# Pairing a minibinder with the edge of a leucine-rich repeat domain

A lysine stands out on one strand of this target, a long, charged side chain between an isoleucine and a glutamine, with phenylalanines nearby. The target is a disease resistance R13L4/SHOC-2-like LRR domain-containing protein from Sapindales, and the binder is a 94-residue minibinder. All structures and binding effects described here are computed, not measured.

Target sequence: MFTFNSIAKLKSLQILSIKQSGECSFALLQPLSDCPCPADLRLRGKIEKLPEDMHIILPNLEYLSLENSNFDDDPMPALEKMSNLVILDLHYDSYSGNRLICTAKGFPRLEILQLLVDELEEKQVEEGAMPRLRGLRIPEDLKSRIPERLISIPPPAEGE

Starting binder sequence: MSEELRKVIKKYSEYRESPDAEVILEALEKFLEEAGIDSPEIKAELKEIVEDLEKRNRNHGDIFLFKVDDVEVAIFITKDEDGKIGFLVAPFNN

Predicted structure:
Amino acid sequence: MFTFNSIAKLKSLQILSIKQSGECSFALLQPLSDCPCPADLRLRGKIEKLPEDMHIILPNLEYLSLENSNFDDDPMPALEKMSNLVILDLHYDSYSGNRLICTAKGFPRLEILQLLVDELEEKQVEEGAMPRLRGLRIPEDLKSRIPERLISIPPPAEGE
Amino acid sequence: MSEELRKVIKKYSEYRESPDAEVILEALEKFLEEAGIDSPEIKAELKEIVEDLEKRNRNHGDIFLFKVDDVEVAIFITKDEDGKIGFLVAPFNN
Repeated sequence: MFTFNSIAKLKSLQILSIKQSGECSFALLQPLSDCPCPADLRLRGKIEKLPEDMHIILPNLEYLSLENSNFDDDPMPALEKMSNLVILDLHYDSYSGNRLICTAKGFPRLEILQLLVDELEEKQVEEGAMPRLRGLRIPEDLKSRIPERLISIPPPAEGE
Repeated sequence: MSEELRKVIKKYSEYRESPDAEVILEALEKFLEEAGIDSPEIKAELKEIVEDLEKRNRNHGDIFLFKVDDVEVAIFITKDEDGKIGFLVAPFNN
């Protein structure tokens, strides 16, 4: 069984990148509970589902990037509760579902949101969400379903 | 599932490090050879990870996960606070 606790050098990591080749079973993110240190987490590869207790597993996380994850459950219940998250970047093929509902208390410290998602059917960002947002890149059809105060937020600077 | 692959993984399960990234690349290639893993894609990914770590700030970790013959393998590659690159191999989910 893989456990981060057996690797003492990892207890001080600031940035953790995880990359999968082929159809690996890194579908469950629970092993990360043994390595809560990272402020920056970058995942490339299939995950089955974002755990709803992710804010407990990675309490210090400030930057999250997902790529090629191919999950289809709405990520907002898991991610919007991450109280220290500053940057969320969902790249191509990360989320393939059609629902995205962000609640009024979601993402209290988020400053940058980039969503490369297609054809949402059920979509809403409630009033009050993302009170600190300053950079926004989302699909055009989602812009009609977000609070008016967020509509004028420019895309993130090129350096992210 | 190959017991020989598991024995090779266990041999490389202790963390190894060096200030010289080429030493780490040689050790990774030797692991692949001993494990019977003949995959240009895996070799290329490991080389890219090590080369990217040489350029990065300290305290960065990479985990590369792949599957060979129903055995899931994790290679943990890190750059520590002293700037040394190191790795270990572990079975994933097993």

That lysine is target K19. The binder's second strand runs alongside it, forming backbone hydrogen bonds with target I15, S17, K19 and S21, while the third strand covers target F2, F4, I7 and L10. Every replacement is in the binder. Each variant is built on and compared with the baseline, the best design so far.

## The strand pair and the phenylalanine patch

Binder K67 only grazes target S21 and C24, while F92 rests on target F2 and F26. What happens with K67L and F92Y?

Result: The pair is predicted to be strongly deleterious, and no reliable binding pose emerges. The tyrosine hydroxyl may be unwelcome among nonpolar rings, but K67L could also be responsible.

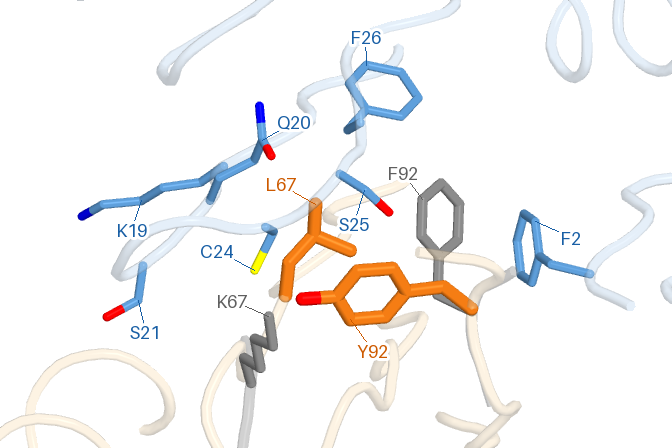
K67L and F92Y near target F2, C24 and F26, with the variant laid onto the earlier pose (old side chains gray, new ones orange, target residues blue). Here and below, any dashes link polar atoms that lie close in one sampled model; the text counts only contacts that most of the models share.

Binder Y15 lies against target K9, E45 forms a salt bridge with target K19, and I63 packs against target F4, L16 and I18. How does Y15R, E45G and I63V compare?

Result: This variant is predicted to be deleterious. R15 and G45 make no lasting target contact, and V63 keeps its backbone bonds but packs only against I18. Both the lost charge pair and the thinner packing probably matter.

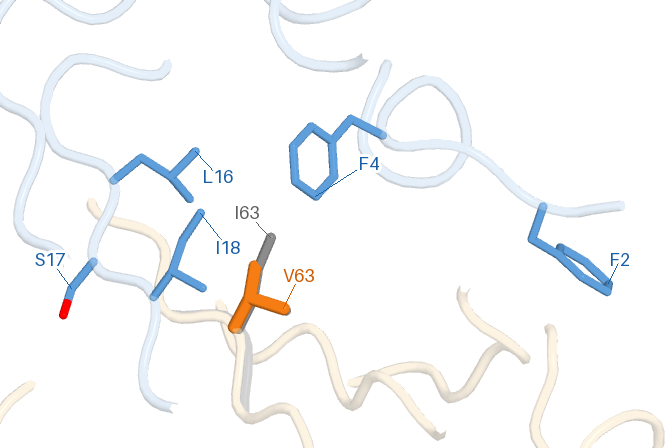
I63V beside target F4, L16 and I18.

Binder L65 sits against target I18, Q20 and F26. D62 brushes target S17, and F66 brushes target S21 and C24. What do D62E, L65D and F66R do?

Result: Their combined effect is predicted to be strongly deleterious, leaving no dependable pose. A likely cause is the cost of burying aspartate where leucine met nonpolar groups.

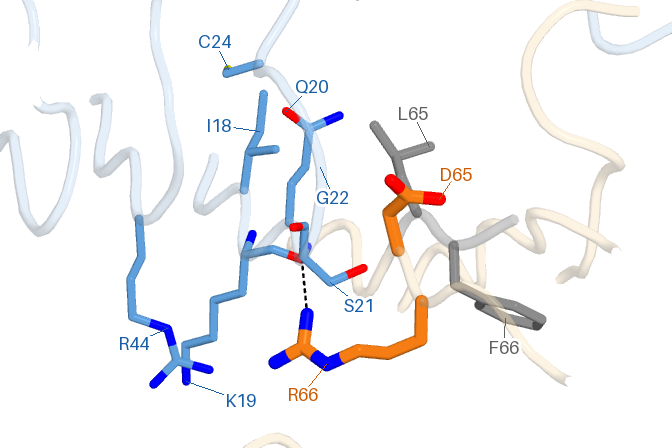
L65D and F66R near target I18, Q20 and C24.

Binder I63 meets target F4, L16 and I18, F92 meets target F2 and F26, and F66 skims target S21 and C24. What follows from I63V, F66V and F92A?

Result: The set is predicted to be strongly deleterious, and the binder cannot be placed with confidence. All three side chains shrink, which may leave too little hydrophobic surface against the target.

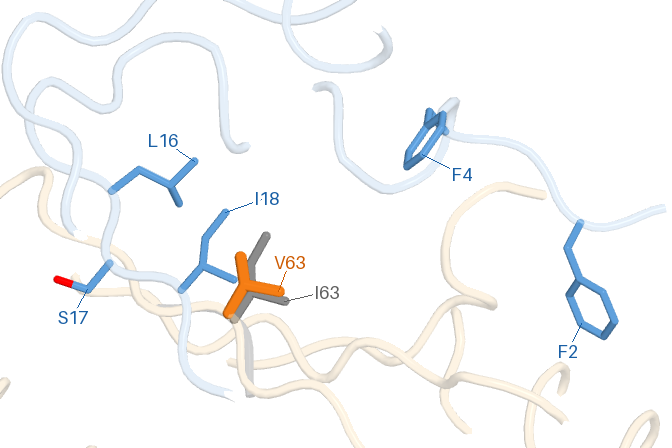
I63V near target F2, F4, L16 and I18.

## Around target K19 and the loop beyond it

Binder F64 lies across target K19 and S21, while F66 hardly reaches target S21 and C24. What is the effect of F64H with F66L?

Result: The prediction is deleterious. H64 hydrogen-bonds to S21 but leaves K19, and L66 stays marginal. Small packing gains elsewhere do not compensate, suggesting that a nonpolar ring along the lysine's carbon chain is worth more than the new bond.

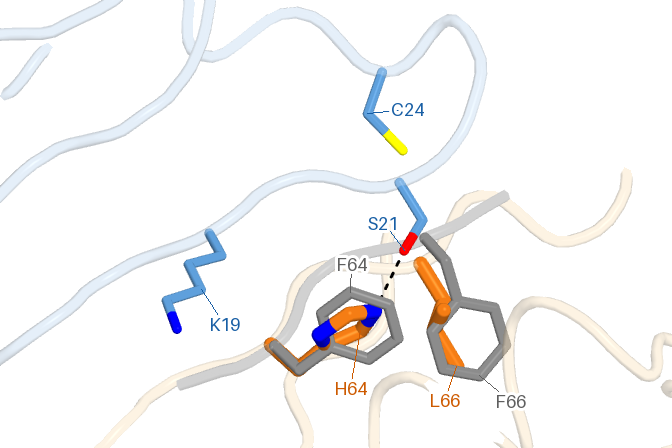
F64H and F66L beside target K19, S21 and C24.

Binder N59 makes a backbone bond with target Q14, E72 touches target C24 and hydrogen-bonds to S25, and F92 covers target F2 and F26. How do N59P, E72D and F92L fare?

Result: Together they are predicted to be deleterious. P59 trades the Q14 bond for contact with target L13, and L92 still meets both rings. D72 keeps only C24, probably because aspartate is too short to reach S25.

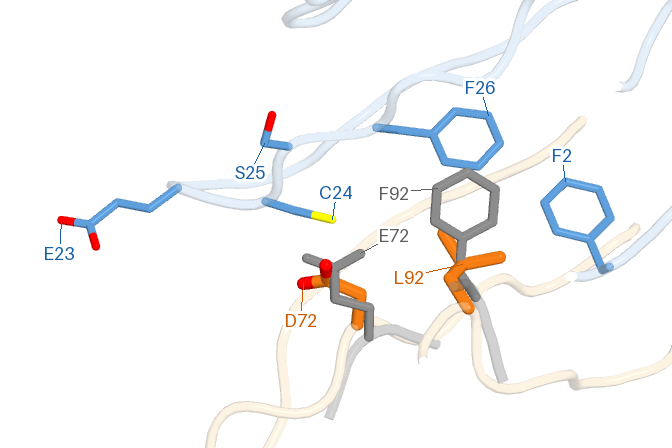
F92L and E72D near target F2, C24, S25 and F26.

Binder I63 pairs with target S17 and K19 through its backbone, while F66 and K67 lie at the fringe, by target S21 and C24. What about I63V, F66S and K67I?

Result: This combination is predicted to be deleterious, and the pose changes. S66 takes over the bonds to S17 and K19, V63 moves to target I15, and I67 grazes K19. The strand has apparently slipped along its partner, so the original side chains may help fix its alignment.

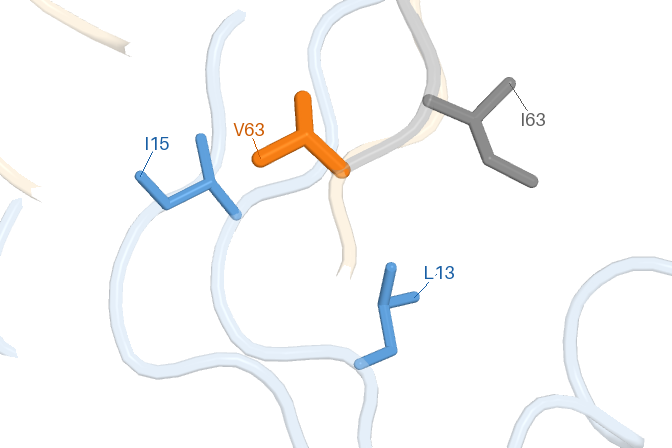
I63V near target L13 and I15, with the old binder laid onto the new pose.

Binder E45 and F64 both touch target K19, whereas L88 has no persistent target contact. What comes of E45F, F64I and L88T?

Result: The variant is predicted to be strongly deleterious and yields no trustworthy pose. The lysine loses its charge partner and its original aromatic neighbor at once, although L88T might also disturb the binder's fold.

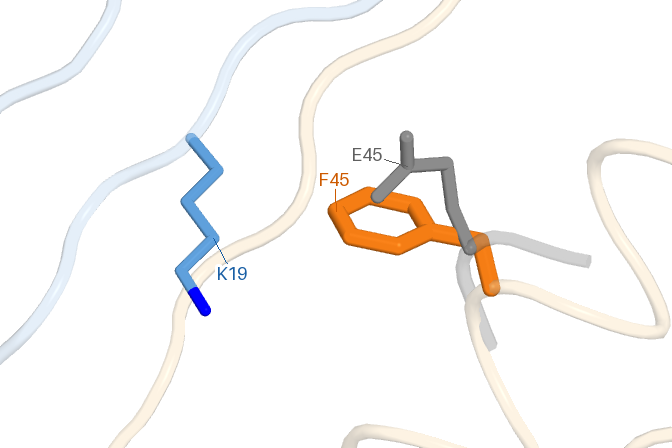
E45F beside target K19.

## The middle of the paired strands

Binder G61 makes backbone bonds with target I15 and S17, D62 scarcely touches S17, and D52 has no regular target contact. What do D52E, G61A and D62F bring?

Result: They are predicted to be strongly beneficial, and this variant becomes the baseline. A61 keeps the backbone bonds and adds packing on target L13, F62 lies against S17 and K19, and E52 makes no steady contact. Binder I49 also reaches K19, while R58 and N59 gain hydrogen bonds to target Q14 and S12. Fuller nonpolar packing along the strand probably helps, though no replacement is isolated.

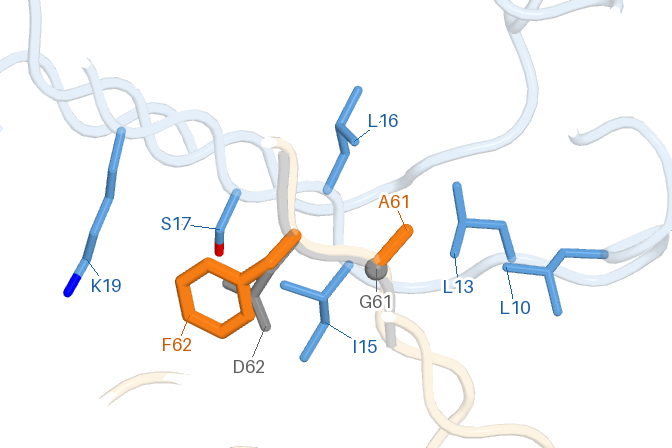
G61A and D62F near target L13, I15, S17 and K19.

Binder A61 now touches target L13, and P91 has no stable target contact. How does the baseline respond to A61G and P91R?

Result: The change is predicted to be deleterious. G61 retains the backbone bonds but loses L13, and R91 only brushes target F2. Binder R58 loses its bond to target Q14, and F92 exchanges target F26 for L28. This fits a useful role for the alanine methyl, but removing the proline may contribute.

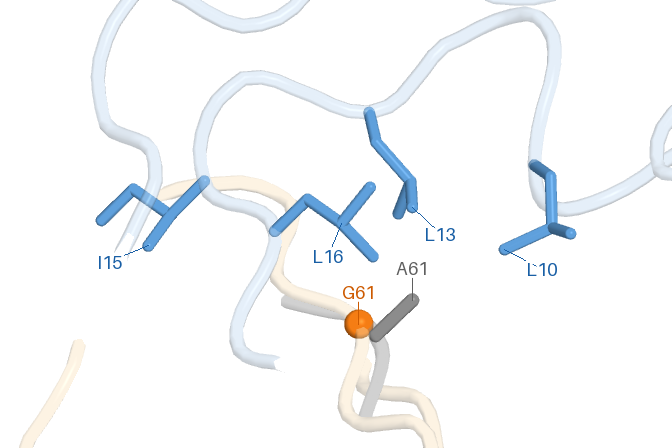
A61G beside target L10, L13 and L16.

In this baseline, binder I63 contacts target F2, L16 and I18, E72 meets target C24 and S25, and N94 makes a backbone bond with target M1. What happens with I63E, E72Y and N94S?

Result: A strongly deleterious effect is predicted. E63 stays paired but packs only on I18, Y72 loses S25, and S94 lets go of M1. A carboxylate in this hydrophobic patch is probably costly.

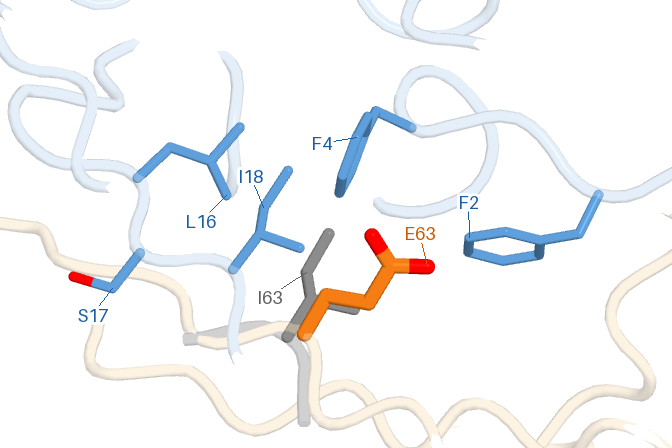
I63E among target F2, L16 and I18.

Binder F62 and F64 flank target K19, also touching target S17 and S21, respectively. What is expected of F62L and F64E?

Result: This pair is predicted to be strongly deleterious. L62 touches only S17, and E64 bonds to S21 without forming a salt bridge to K19. Both positions lose the lysine, as does binder I49, suggesting that the rings' broad faces suit it better than another nearby charge.

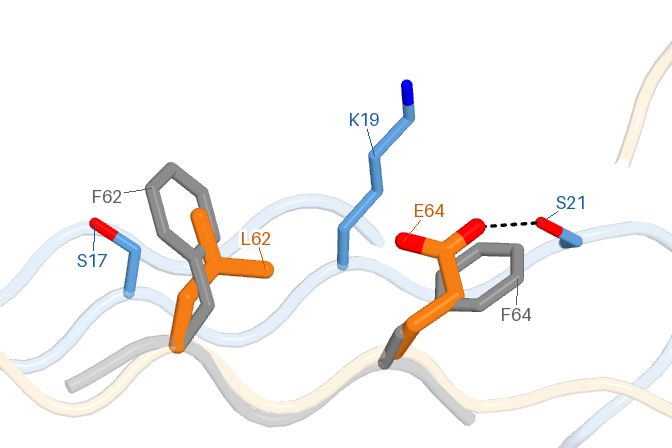
F64E and F62L around target S17, K19 and S21.

## The loops at either end of the target strand

Binder E45 forms salt bridges with target K19 and R44. N59 packs on target S12 and L13 and hydrogen-bonds to S12, Q14 and I15. How do E45D and N59K compare?

Result: They are predicted to be deleterious. D45 keeps K19 but loses R44, which binder E52 picks up. K59 retains bonds to S12, Q14 and I15 but loses its packing, perhaps because lysine fits this turn less snugly.

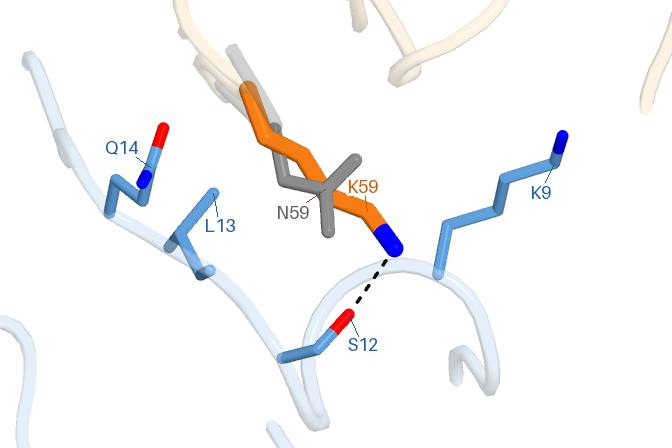
N59K near target S12, L13 and Q14.

Binder N59 nestles against target S12 and L13, H60 touches target I15 and hydrogen-bonds to S17, and N93 has no consistent target contact. What do N59E, H60V and N93H do?

Result: The three are predicted to be strongly deleterious. E59 forms new contacts with target L10 and L13 but loses the backbone bond to I15, and V60 gives up S17. H93 gains target M1, which apparently cannot offset the looser strand pairing.

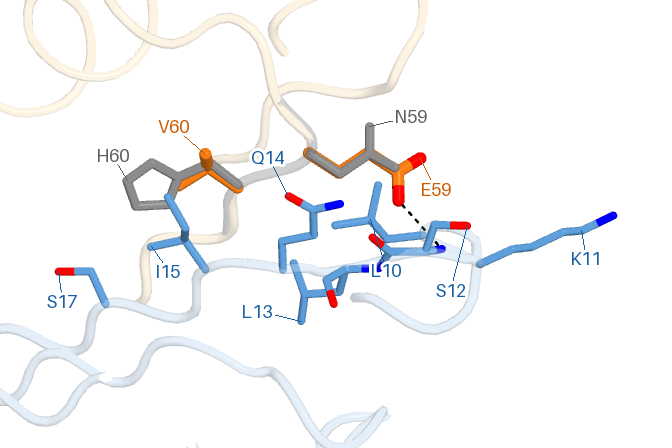
N59E and H60V near target S12, L13, I15 and S17.

Binder N59 bonds to target S12, Q14 and I15, and F76 packs against target F2 and I7. What is the effect of N59P with F76L?

Result: The pair is predicted to be beneficial and is carried into the baseline. P59 packs on S12 and Q14 and keeps backbone bonds with Q14 and I15. L76 holds the same partners, and binder A74 and A90 now reach F2, although contacts with target K9 and R44 lapse. The smaller leucine may let the sheet settle closer. N59P also appeared in an earlier, deleterious variant, so its value may depend on context.

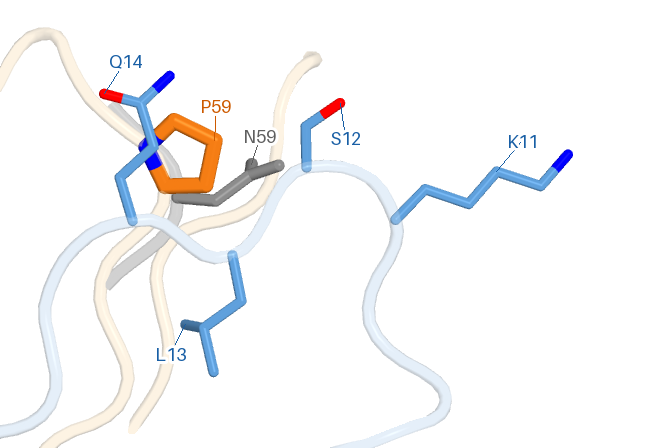
N59P beside target S12, L13 and Q14.

Binder F62 lies on target S17 and K19, while E72 touches target C24 and bonds to the side chain and backbone of S25. What follows from F62R and E72Q?

Result: These replacements are predicted to be strongly deleterious. R62 keeps only S17, possibly repelled by K19, and Q72 keeps only C24. Glutamine matches glutamate in length, so holding S25 seems to take charge as well as reach.

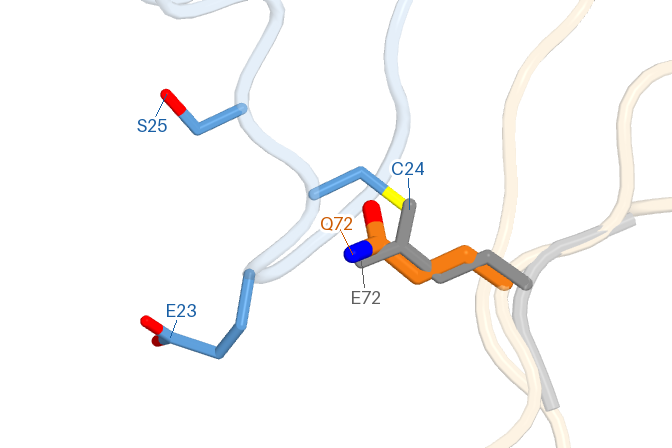
E72Q near target E23, C24 and S25.

## What the target asks of a binder

The best design overall carries D52E, N59P, G61A, D62F and F76L. It is predicted to bind far better than the starting design, with a confidently modelled interface.

Final binder sequence: MSEELRKVIKKYSEYRESPDAEVILEALEKFLEEAGIDSPEIKAELKEIVEELEKRNRPHAFIFLFKVDDVEVAILITKDEDGKIGFLVAPFNN

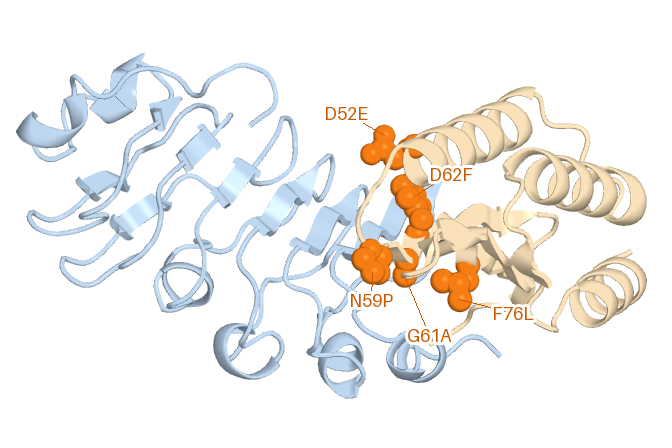
The final complex, with the target pale blue, the binder pale orange and the side chains that differ from the start as orange spheres.

Because replacements always came in groups, preferences at single positions are inferences. The predictions favor a binder strand that stays aligned with target I15 through S21. On one face, they favor alanine at binder 61, isoleucine at 63 and leucine at 65, packed against the target's hydrophobic residues. On the other, they favor phenylalanines at 62 and 64 around target K19, glutamate at 45 as its charge partner, and histidine at 60 bonding to target S17.

Toward the edges, they favor glutamate at binder 72 for target S25 and phenylalanine at 92 for target F2 and F26, with proline at 59 and leucine at 76 working as a pair. They argue against acidic residues at 63 or 65, shortening I63, and trading either ring beside target K19 for a smaller or polar side chain, even one that gains a hydrogen bond.